Changing a minibinder against a polysaccharide biosynthesis protein

The target, a polysaccharide biosynthesis protein from Alteromonadales: MSIKTIVLTYGSGGHQEQMRRLANLLAGKAKENIQFVAITDAGNSLSIQSEVVEYIRCREIRDKQSSFKTLCYLIPTLLMQAWRTLKVYQRYNVVGVISTGPGVSLLPTFILHCLGVKTVGLESWSRFSEPSISGRLFYKFVSLFYVQNITMKKYYKSAIYKGRL

The starting design, an 81-residue minibinder: MELKADLKFMAEIFSLFLELMLKRKLTKEEKEEVEREFEEALDKFEEALDKGEDEDEAVRAFEEYMGEMMEKFFERRKKNQ

A model of the two together, with the target as the first chain:
């Protein structure tokens, strides 16, 4: 059997640190051999105990000059992300995807959801009074949605609270 | 999944985005032009990876080429209106 692969999607900064902690917990609790593929706009390695066999480095869109010019570059960027996510799905035995946000992780997670992969979303530990935009979107489609502050359950009734990372 | 079918599917999605931006259907000639351009750009991206070229540079090349192609495509339509 091919090795089971979990896709990790995350942004830089706190999103990456949350993913680092989560992936280490999963690797320490796994009863079988697993590997990871990362889809991220962060430039550095995740620095975890388990093997990340490939990094798909996404480009962050930062041009806010014109909505028309922004669309002309945004659409090719989004379609390239979709293409690379499809290639990951085809290349590896993808059994799950975990996202810690933010928006850069949304499209890869949605693509894998549409391909039938079990999806896990995590609202940031910094959210205790207001939902994030990406969290609101994840909640609508992911298989499991976790919150790190119990106060967030009033916005996400079906979310799971199991503490903070 | 067949590579050519995957490229064609993505190209059709691209042409749908262009129709949304134009707020009209593309002509047959327009559709063939933009879908061919998109398929070719993706194919070149994959060829670059097969040759061992830097992936970040290949992504930027794709995005820049397609962004410029889109700008020119819409500019030509502006002049005809």
């Amino acid at each position: 059997m091919s090795i089971k692969t979990i896709v990790l999607t995350y942004g830089s900064g706190g999103h990456q640190e949350q993913m680092r902690r989560l992936a280490n917990l999963l690797a320490g609790k796994a009863k079988e051999n697993i590997q990871f593929v990362a889809i991220t706009d962060a430039g550095n390695s995740l620095s975890i105990q388990s093997e990340v066999v490939e990094y798909i480095r996404c480009r962050e869109i930062r041009d806010k000059q014109s909505s028309f010019k922004t669309l002309c570059y945004l659409i090719p960027t989004l379609l390239m992300q979709a293409w690379r996510t499809l290639k990951v799905y085809q290349r590896y035995n993808v059994v799950g995807v975990i996202s810690t946000g933010p928006g850069v992780s949304l499209l890869p997670t949605f693509i894998l959801h549409c391909l039938g992969v079990k999806t896990v979303g995590l609202e940031s530990w910094s959210r205790f009074s207001e939902p994030s935009i990406s969290g609101r979107l994840f909640y609508k489609f992911v298989s499991l949605f976790y919150v790190q502050n119990i106060t967030m359950k009033k916005y996400y009734k079906s979310a799971i609270y199991k503490g903070r990372l | 999944m067949e590579l050519k079918a995957d490229l064609k599917f993505m190209a059709e999605i691209f042409s749908l985005f262009l129709e949304l931006m134009l707020k009209r259907k593309l002509t047959k000639e327009e559709k063939e032009e933009v879908e061919r351009e998109f398929e070719e750009a993706l194919d070149k991206f994959e060829e670059a990876l097969d040759k061992g070229e830097d992936e970040d540079e290949a992504v930027r090349a794709f995005e820049e080429y397609m962004g410029e192609m889109m700008e020119k495509f819409f500019e030509r339509r502006k002049k005809n209106q």

The site is a largely hydrophobic helical stretch of the target from Phe68 to Gln90, beside a strand and loop carrying Arg57 and Arg59. The binder's first two helices gather around target Leu79 and Trp83. Its third runs from target Arg84 past Met80 and Pro76 to Phe68. All structures and binding outcomes here are computed, not measured. Each variant is made from the current lead, initially the starting design, and compared with it.

Only variants predicted to improve binding are kept. Does E46R+E55N qualify?

Prediction: It doesn't; binding goes down. Binder Glu46, in helix 2, rests against target Trp83 and hydrogen-bonds to it, whereas arginine finds no lasting partner. In helix 3, Asn55 gives up the salt bridge from Glu55 to target Arg84. Either loss could matter, and removing a negative charge near target Glu54 apparently does not compensate.

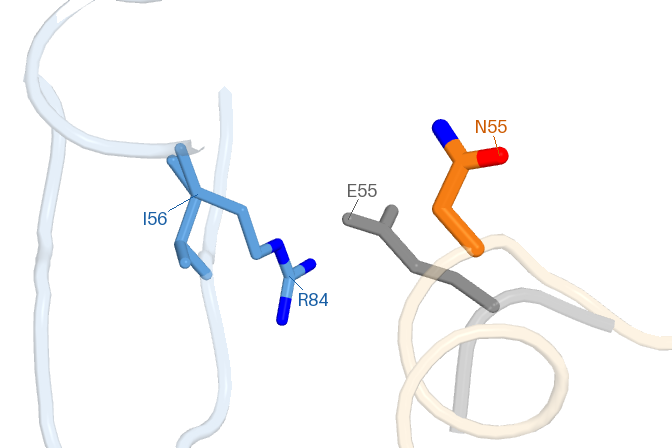
E55N is shown with the old side chain in gray, the new one in orange, and target Ile56 and Arg84 in blue. In every panel, a dashed line is a polar contact in that particular model; only those that persist from model to model count as bonds in the text.

Following M10F+D50N, how does the binder compare with the current lead?

Prediction: It binds better. In helix 1, binder Met10 touches target Leu79 and Trp83, while Phe10 reaches Ala82, Trp83 and Leu86. A broad ring plausibly covers this hydrophobic patch more fully. Binder position 50, in helix 2, stays out of contact, but the two effects cannot be separated. Both changes are carried forward.

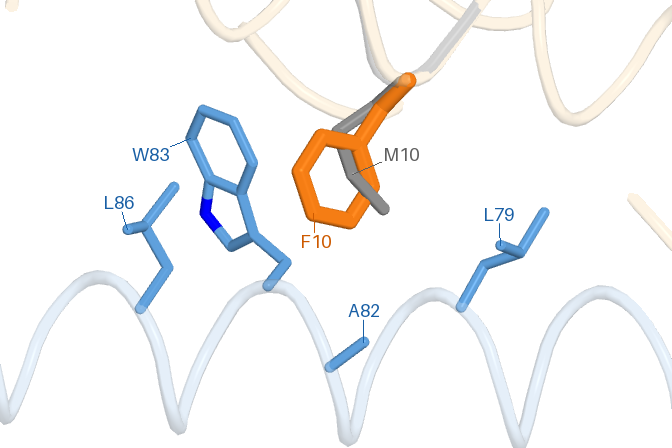
M10F is shown with target Leu79, Ala82, Trp83 and Leu86.

Is the E46K+E55S variant an improvement over the current lead?

Prediction: No, it's a step backward. Binder Lys46 loses the hydrogen bond and packing with target Trp83, and Ser55 only grazes target Arg84. Binder Asp6 also lets go of target Trp83, Leu86 and Gln90. Two different replacements of this glutamate pair fare poorly, suggesting that at least one of the acids is useful at this end of the site.

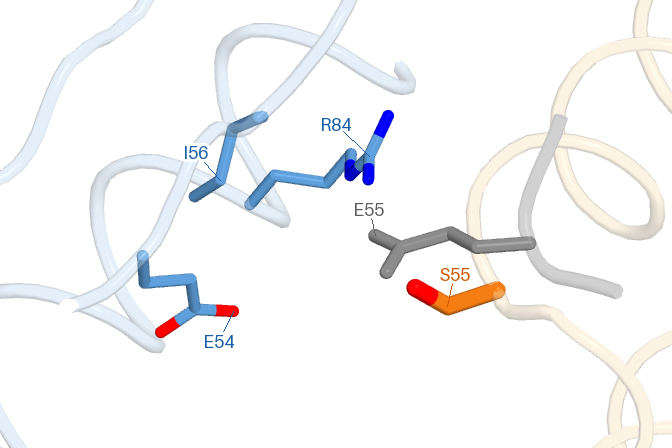
E55S is shown with target Glu54, Ile56 and Arg84.

Does the R60F+E64D variant outperform the current lead?

Prediction: Yes, it outperforms. In helix 3, binder Arg60 sits close to target Arg59, positive against positive. Phe60 removes that pairing and lies along target Arg57, Cys58 and Arg59, where the long arginine side chains offer a ring somewhere to rest. Binder Glu64 only brushes target Tyr73, but Asp64 forms a salt bridge with Arg59. Reduced repulsion, added packing and the new charge pair may all contribute. Both changes join the current lead.

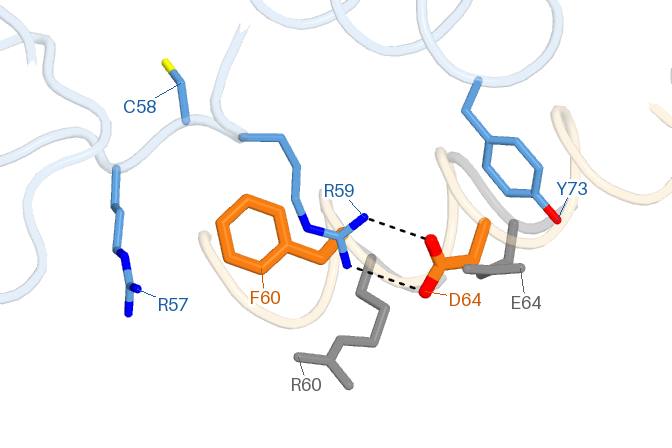
R60F+E64D is shown with target Arg57, Cys58, Arg59 and Tyr73.

A place in the design requires a predicted gain. Does D6E+K78R qualify?

Prediction: It doesn't; binding is flat. Binder position 6, in helix 1, hydrogen-bonds to target Trp83 with either acid, and position 78, in helix 3, has no stable contact with either base. Charges and contacts are preserved, which fits the result.

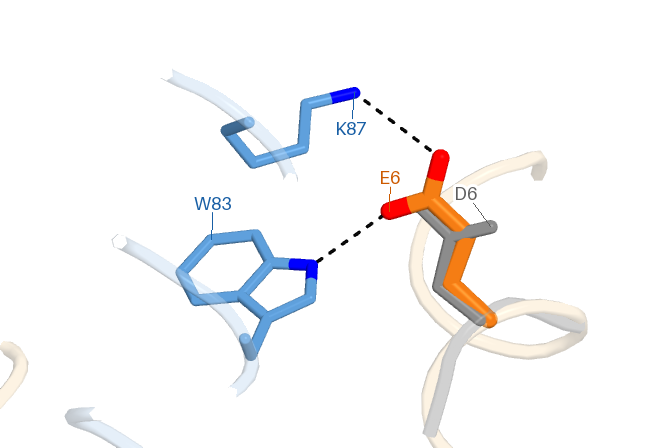
D6E is shown with target Trp83 and Lys87.

After F17A+E71M, how does the binder compare with the current lead?

Prediction: It binds comparably. Binder Phe17, in helix 1, spans target Phe68, Leu71, Cys72 and Ile75, while alanine keeps only Ile75. In helix 3, binder Met71 lies against target Lys69 and Cys72 just as the glutamate does. New contacts, including binder Met21 with target Cys72, may offset the missing ring.

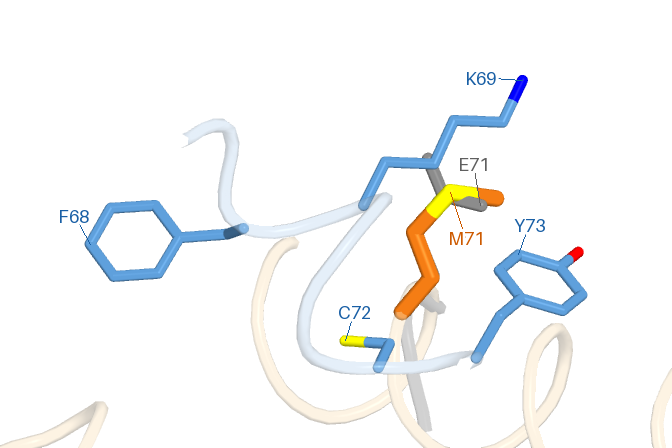
E71M is shown with target Phe68, Lys69, Cys72 and Tyr73.

Is F62M+E63R an improvement over the current lead?

Prediction: No, it's a large step backward. Both changes are in helix 3, where position 62 touches target Met80 either way. Binder Glu63 nestles against target Pro76, Thr77 and Met80 and hydrogen-bonds to Thr77. Arginine loses that bond and the Met80 contact. It bonds instead to the backbone of target Arg59 and Glu60, bringing its positive charge near that of Arg59. Repulsion and a poorer fit are plausible causes, though F62M may share the blame.

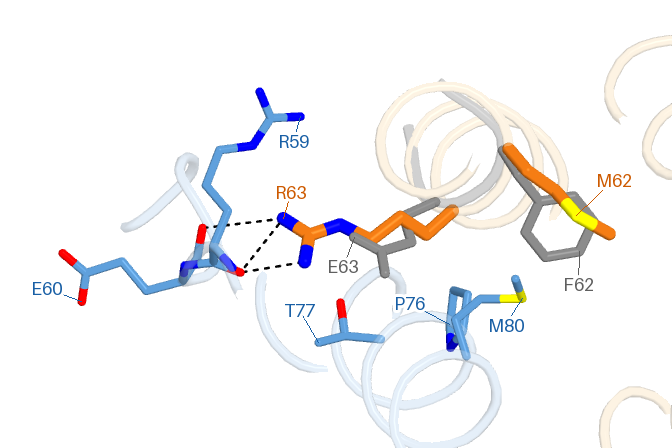
F62M+E63R is shown with target Arg59, Glu60, Pro76, Thr77 and Met80.

Does E63R+F74Q outperform the current lead?

Prediction: No, it underperforms by a wide margin. Binder Arg63 leaves the glutamate's place at target Pro76, Thr77 and Met80 for Tyr73, and the whole binder shifts. Gln74, in helix 3, still meets target Phe68, though with a polar group in place of a ring. E63R is common to both large setbacks, suggesting that a long, positive side chain fits poorly here, although it is not tested alone.

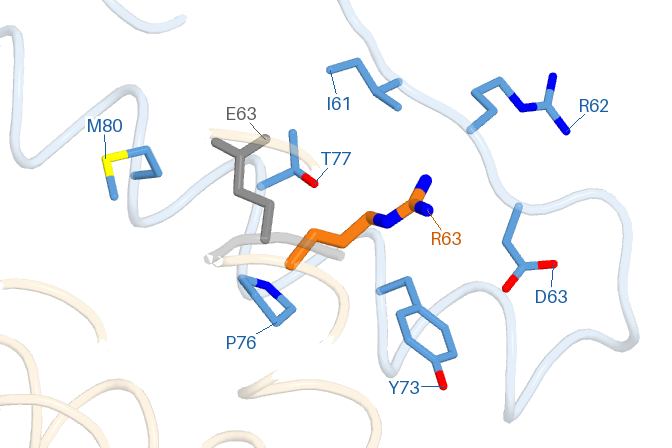
E63R is shown with target residues including Tyr73, Pro76, Thr77 and Met80.

Only a predicted improvement is carried forward. Does F45L+E75K qualify?

Prediction: It doesn't; binding stays level. Binder Phe45, in helix 2, touches target Met80 and Trp83, and the smaller leucine retains only Met80. Binder Phe38 and Phe62 pick up target Leu79 and Pro76 respectively, perhaps making up the difference. The charge reversal at binder position 75, in helix 3, involves no lasting contact.

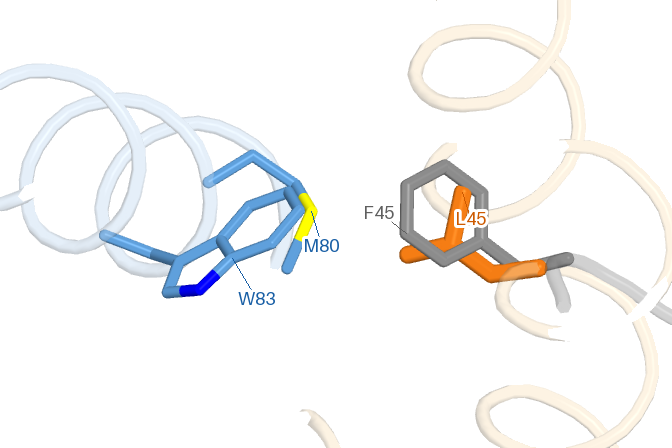
F45L is shown with target Met80 and Trp83.

Following F9Y+F10Y, where does the binder stand against the current lead?

Prediction: It binds about as well. Binder position 9, in helix 1, stays off the target. In the current lead, Phe10 lies against target Leu79 and Met80; tyrosine keeps Leu79 and hydrogen-bonds to its backbone but loses Met80. An added hydrogen bond need not help, since its partners must first give up bonds to water.

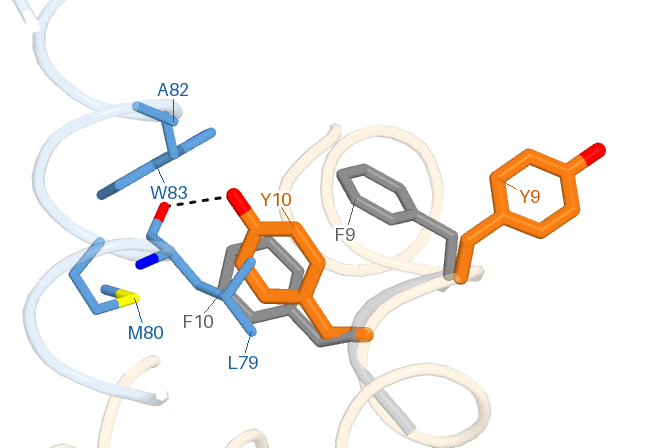
F9Y+F10Y is shown with target Leu79, Met80, Ala82 and Trp83.

Is the E71M+F74I variant an improvement over the current lead?

Prediction: No, it's on par. Binder Met71 keeps the glutamate's contacts with target Lys69 and Cys72 and adds Phe68. Binder Ile74 takes over the ring's contact with that same phenylalanine, which seems to accept aliphatic as well as aromatic neighbors.

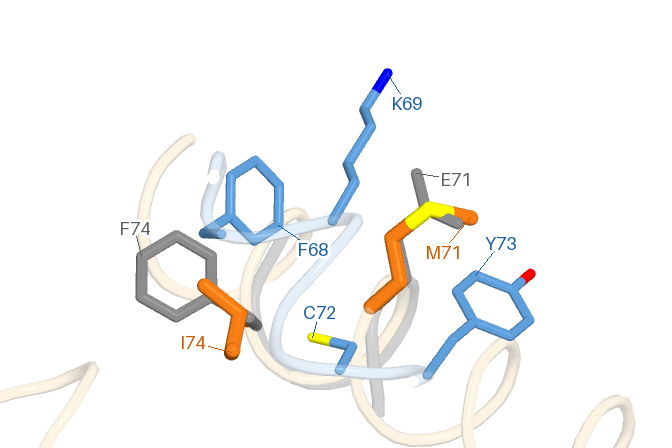
E71M+F74I is shown with target Phe68, Lys69, Cys72 and Tyr73.

Does the F14W+E71D variant outperform the current lead?

Prediction: No, it underperforms. Binder Phe14, in helix 1, fits against target Ile75, Pro76 and Leu79. The bulkier tryptophan loses Leu79, and binder Leu7, Phe10 and Ile13 also lose contacts, as though the larger ring disturbs the seating of the helix. The shortened acid at binder position 71 keeps target Cys72 but no longer reaches Lys69, so either change could be responsible.

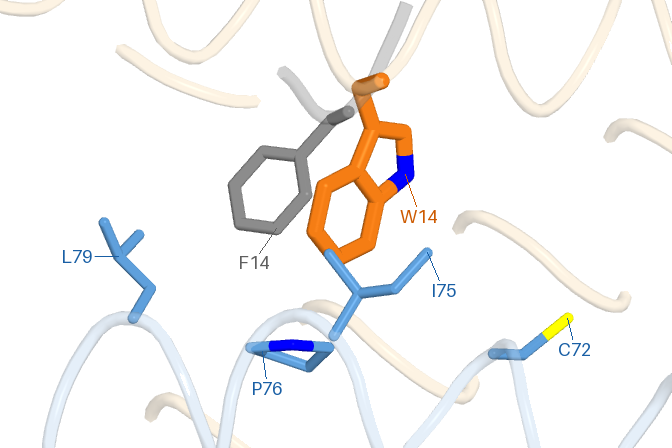
F14W is shown with target Cys72, Ile75, Pro76 and Leu79.

The test is again a gain in predicted binding. Does F10T+F74L pass?

Prediction: It doesn't; binding is about the same. Binder Thr10 holds target Leu79 but drops Met80, and Leu74 preserves the contact with target Phe68. In this background, neither binder position appears to require a ring.

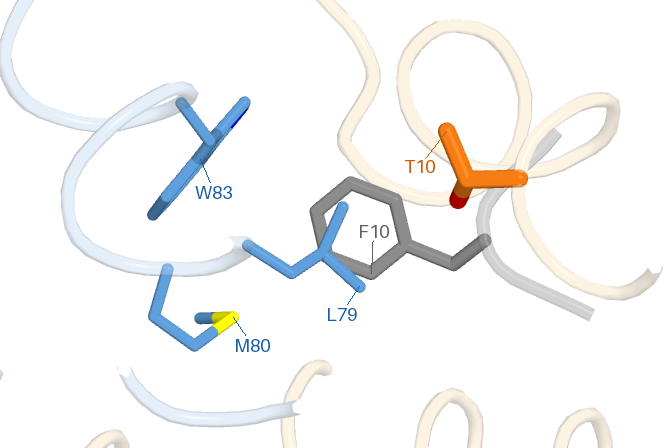
F10T is shown with target Leu79, Met80 and Trp83.

With D64S+E71S, how does the binder compare with the current lead?

Prediction: It binds comparably. Binder Ser64 replaces the salt bridge to target Arg59 with a hydrogen bond, and Ser71 keeps target Cys72 while losing Lys69. Binder Glu63 trades its bond to target Thr77 for a salt bridge with Arg59. That arginine thus retains an acidic partner, which may explain the tolerance.

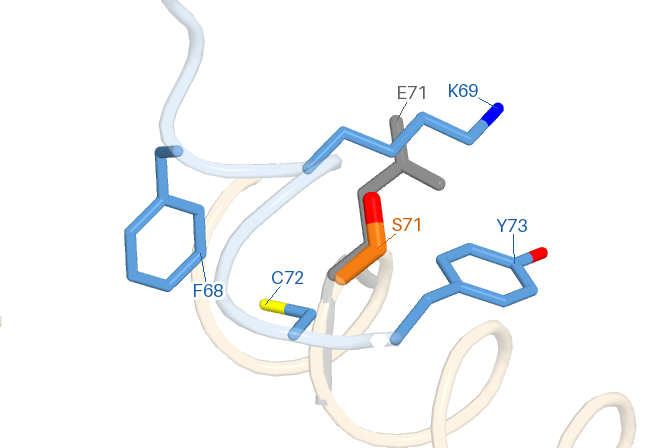
E71S is shown with target Phe68, Lys69, Cys72 and Tyr73.

Is F10M+F45L an improvement over the current lead?

Prediction: No, it's on par. Binder Met10 keeps target Leu79 but loses Met80, while Leu45 keeps Met80 but loses Trp83. New packing by binder Phe38 and Phe62 may again compensate. Restoring the original methionine has no evident cost here, which cautions against crediting the earlier gain to Phe10 alone.

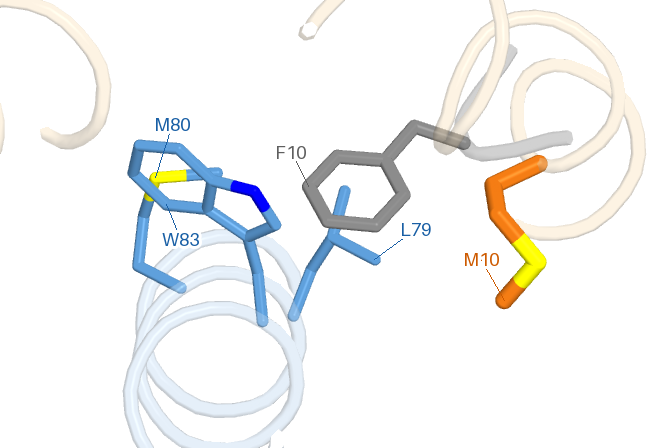
F10M is shown with target Leu79, Met80 and Trp83.

The best design overall carries M10F+D50N+R60F+E64D. It is predicted to bind better than the start, and its interface is modelled with confidence.

Its sequence: MELKADLKFFAEIFSLFLELMLKRKLTKEEKEEVEREFEEALDKFEEALNKGEDEDEAVFAFEDYMGEMMEKFFERRKKNQ

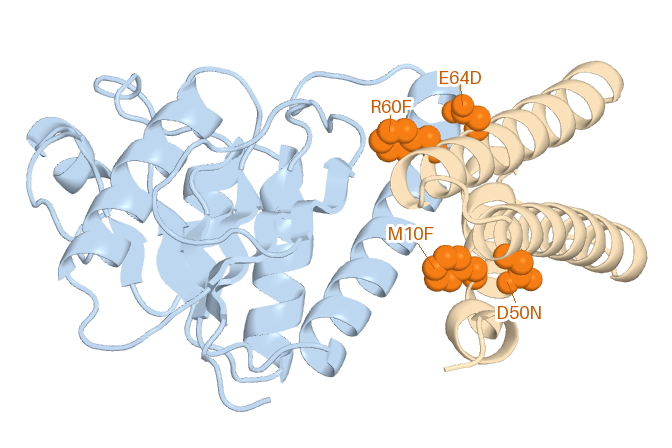
The final complex is shown with the target in pale blue, the binder in pale orange, and side chains that differ from the start as orange spheres.

The predictions favor a hydrophobic face laid along the target from Phe68 to Trp83. Binder Phe10, Phe14, Phe45, Val59, Phe62, Met66 and Met70 cover its middle, around target Pro76, Leu79 and Met80. Size is often flexible: binder position 10 tolerates methionine, tyrosine or threonine, 17 alanine, 45 leucine, and 74 leucine or isoleucine. Position 71 accepts methionine or serine in place of glutamate.

Around that face, the predictions favor side chains that complement the target's arginines: binder Glu55 and Asp56 by target Arg84, phenylalanine at 60 along target Arg57 to Arg59, and an acid at 63 or 64 within reach of Arg59. They also favor keeping binder Glu63, which sits by target Thr77.

The clearest thing to avoid is arginine at binder position 63. The predictions also disfavor replacing binder Glu46 and Glu55 together, and combining tryptophan at 14 with aspartate at 71. Because the changes all come in pairs, each preference at a single position remains an inference.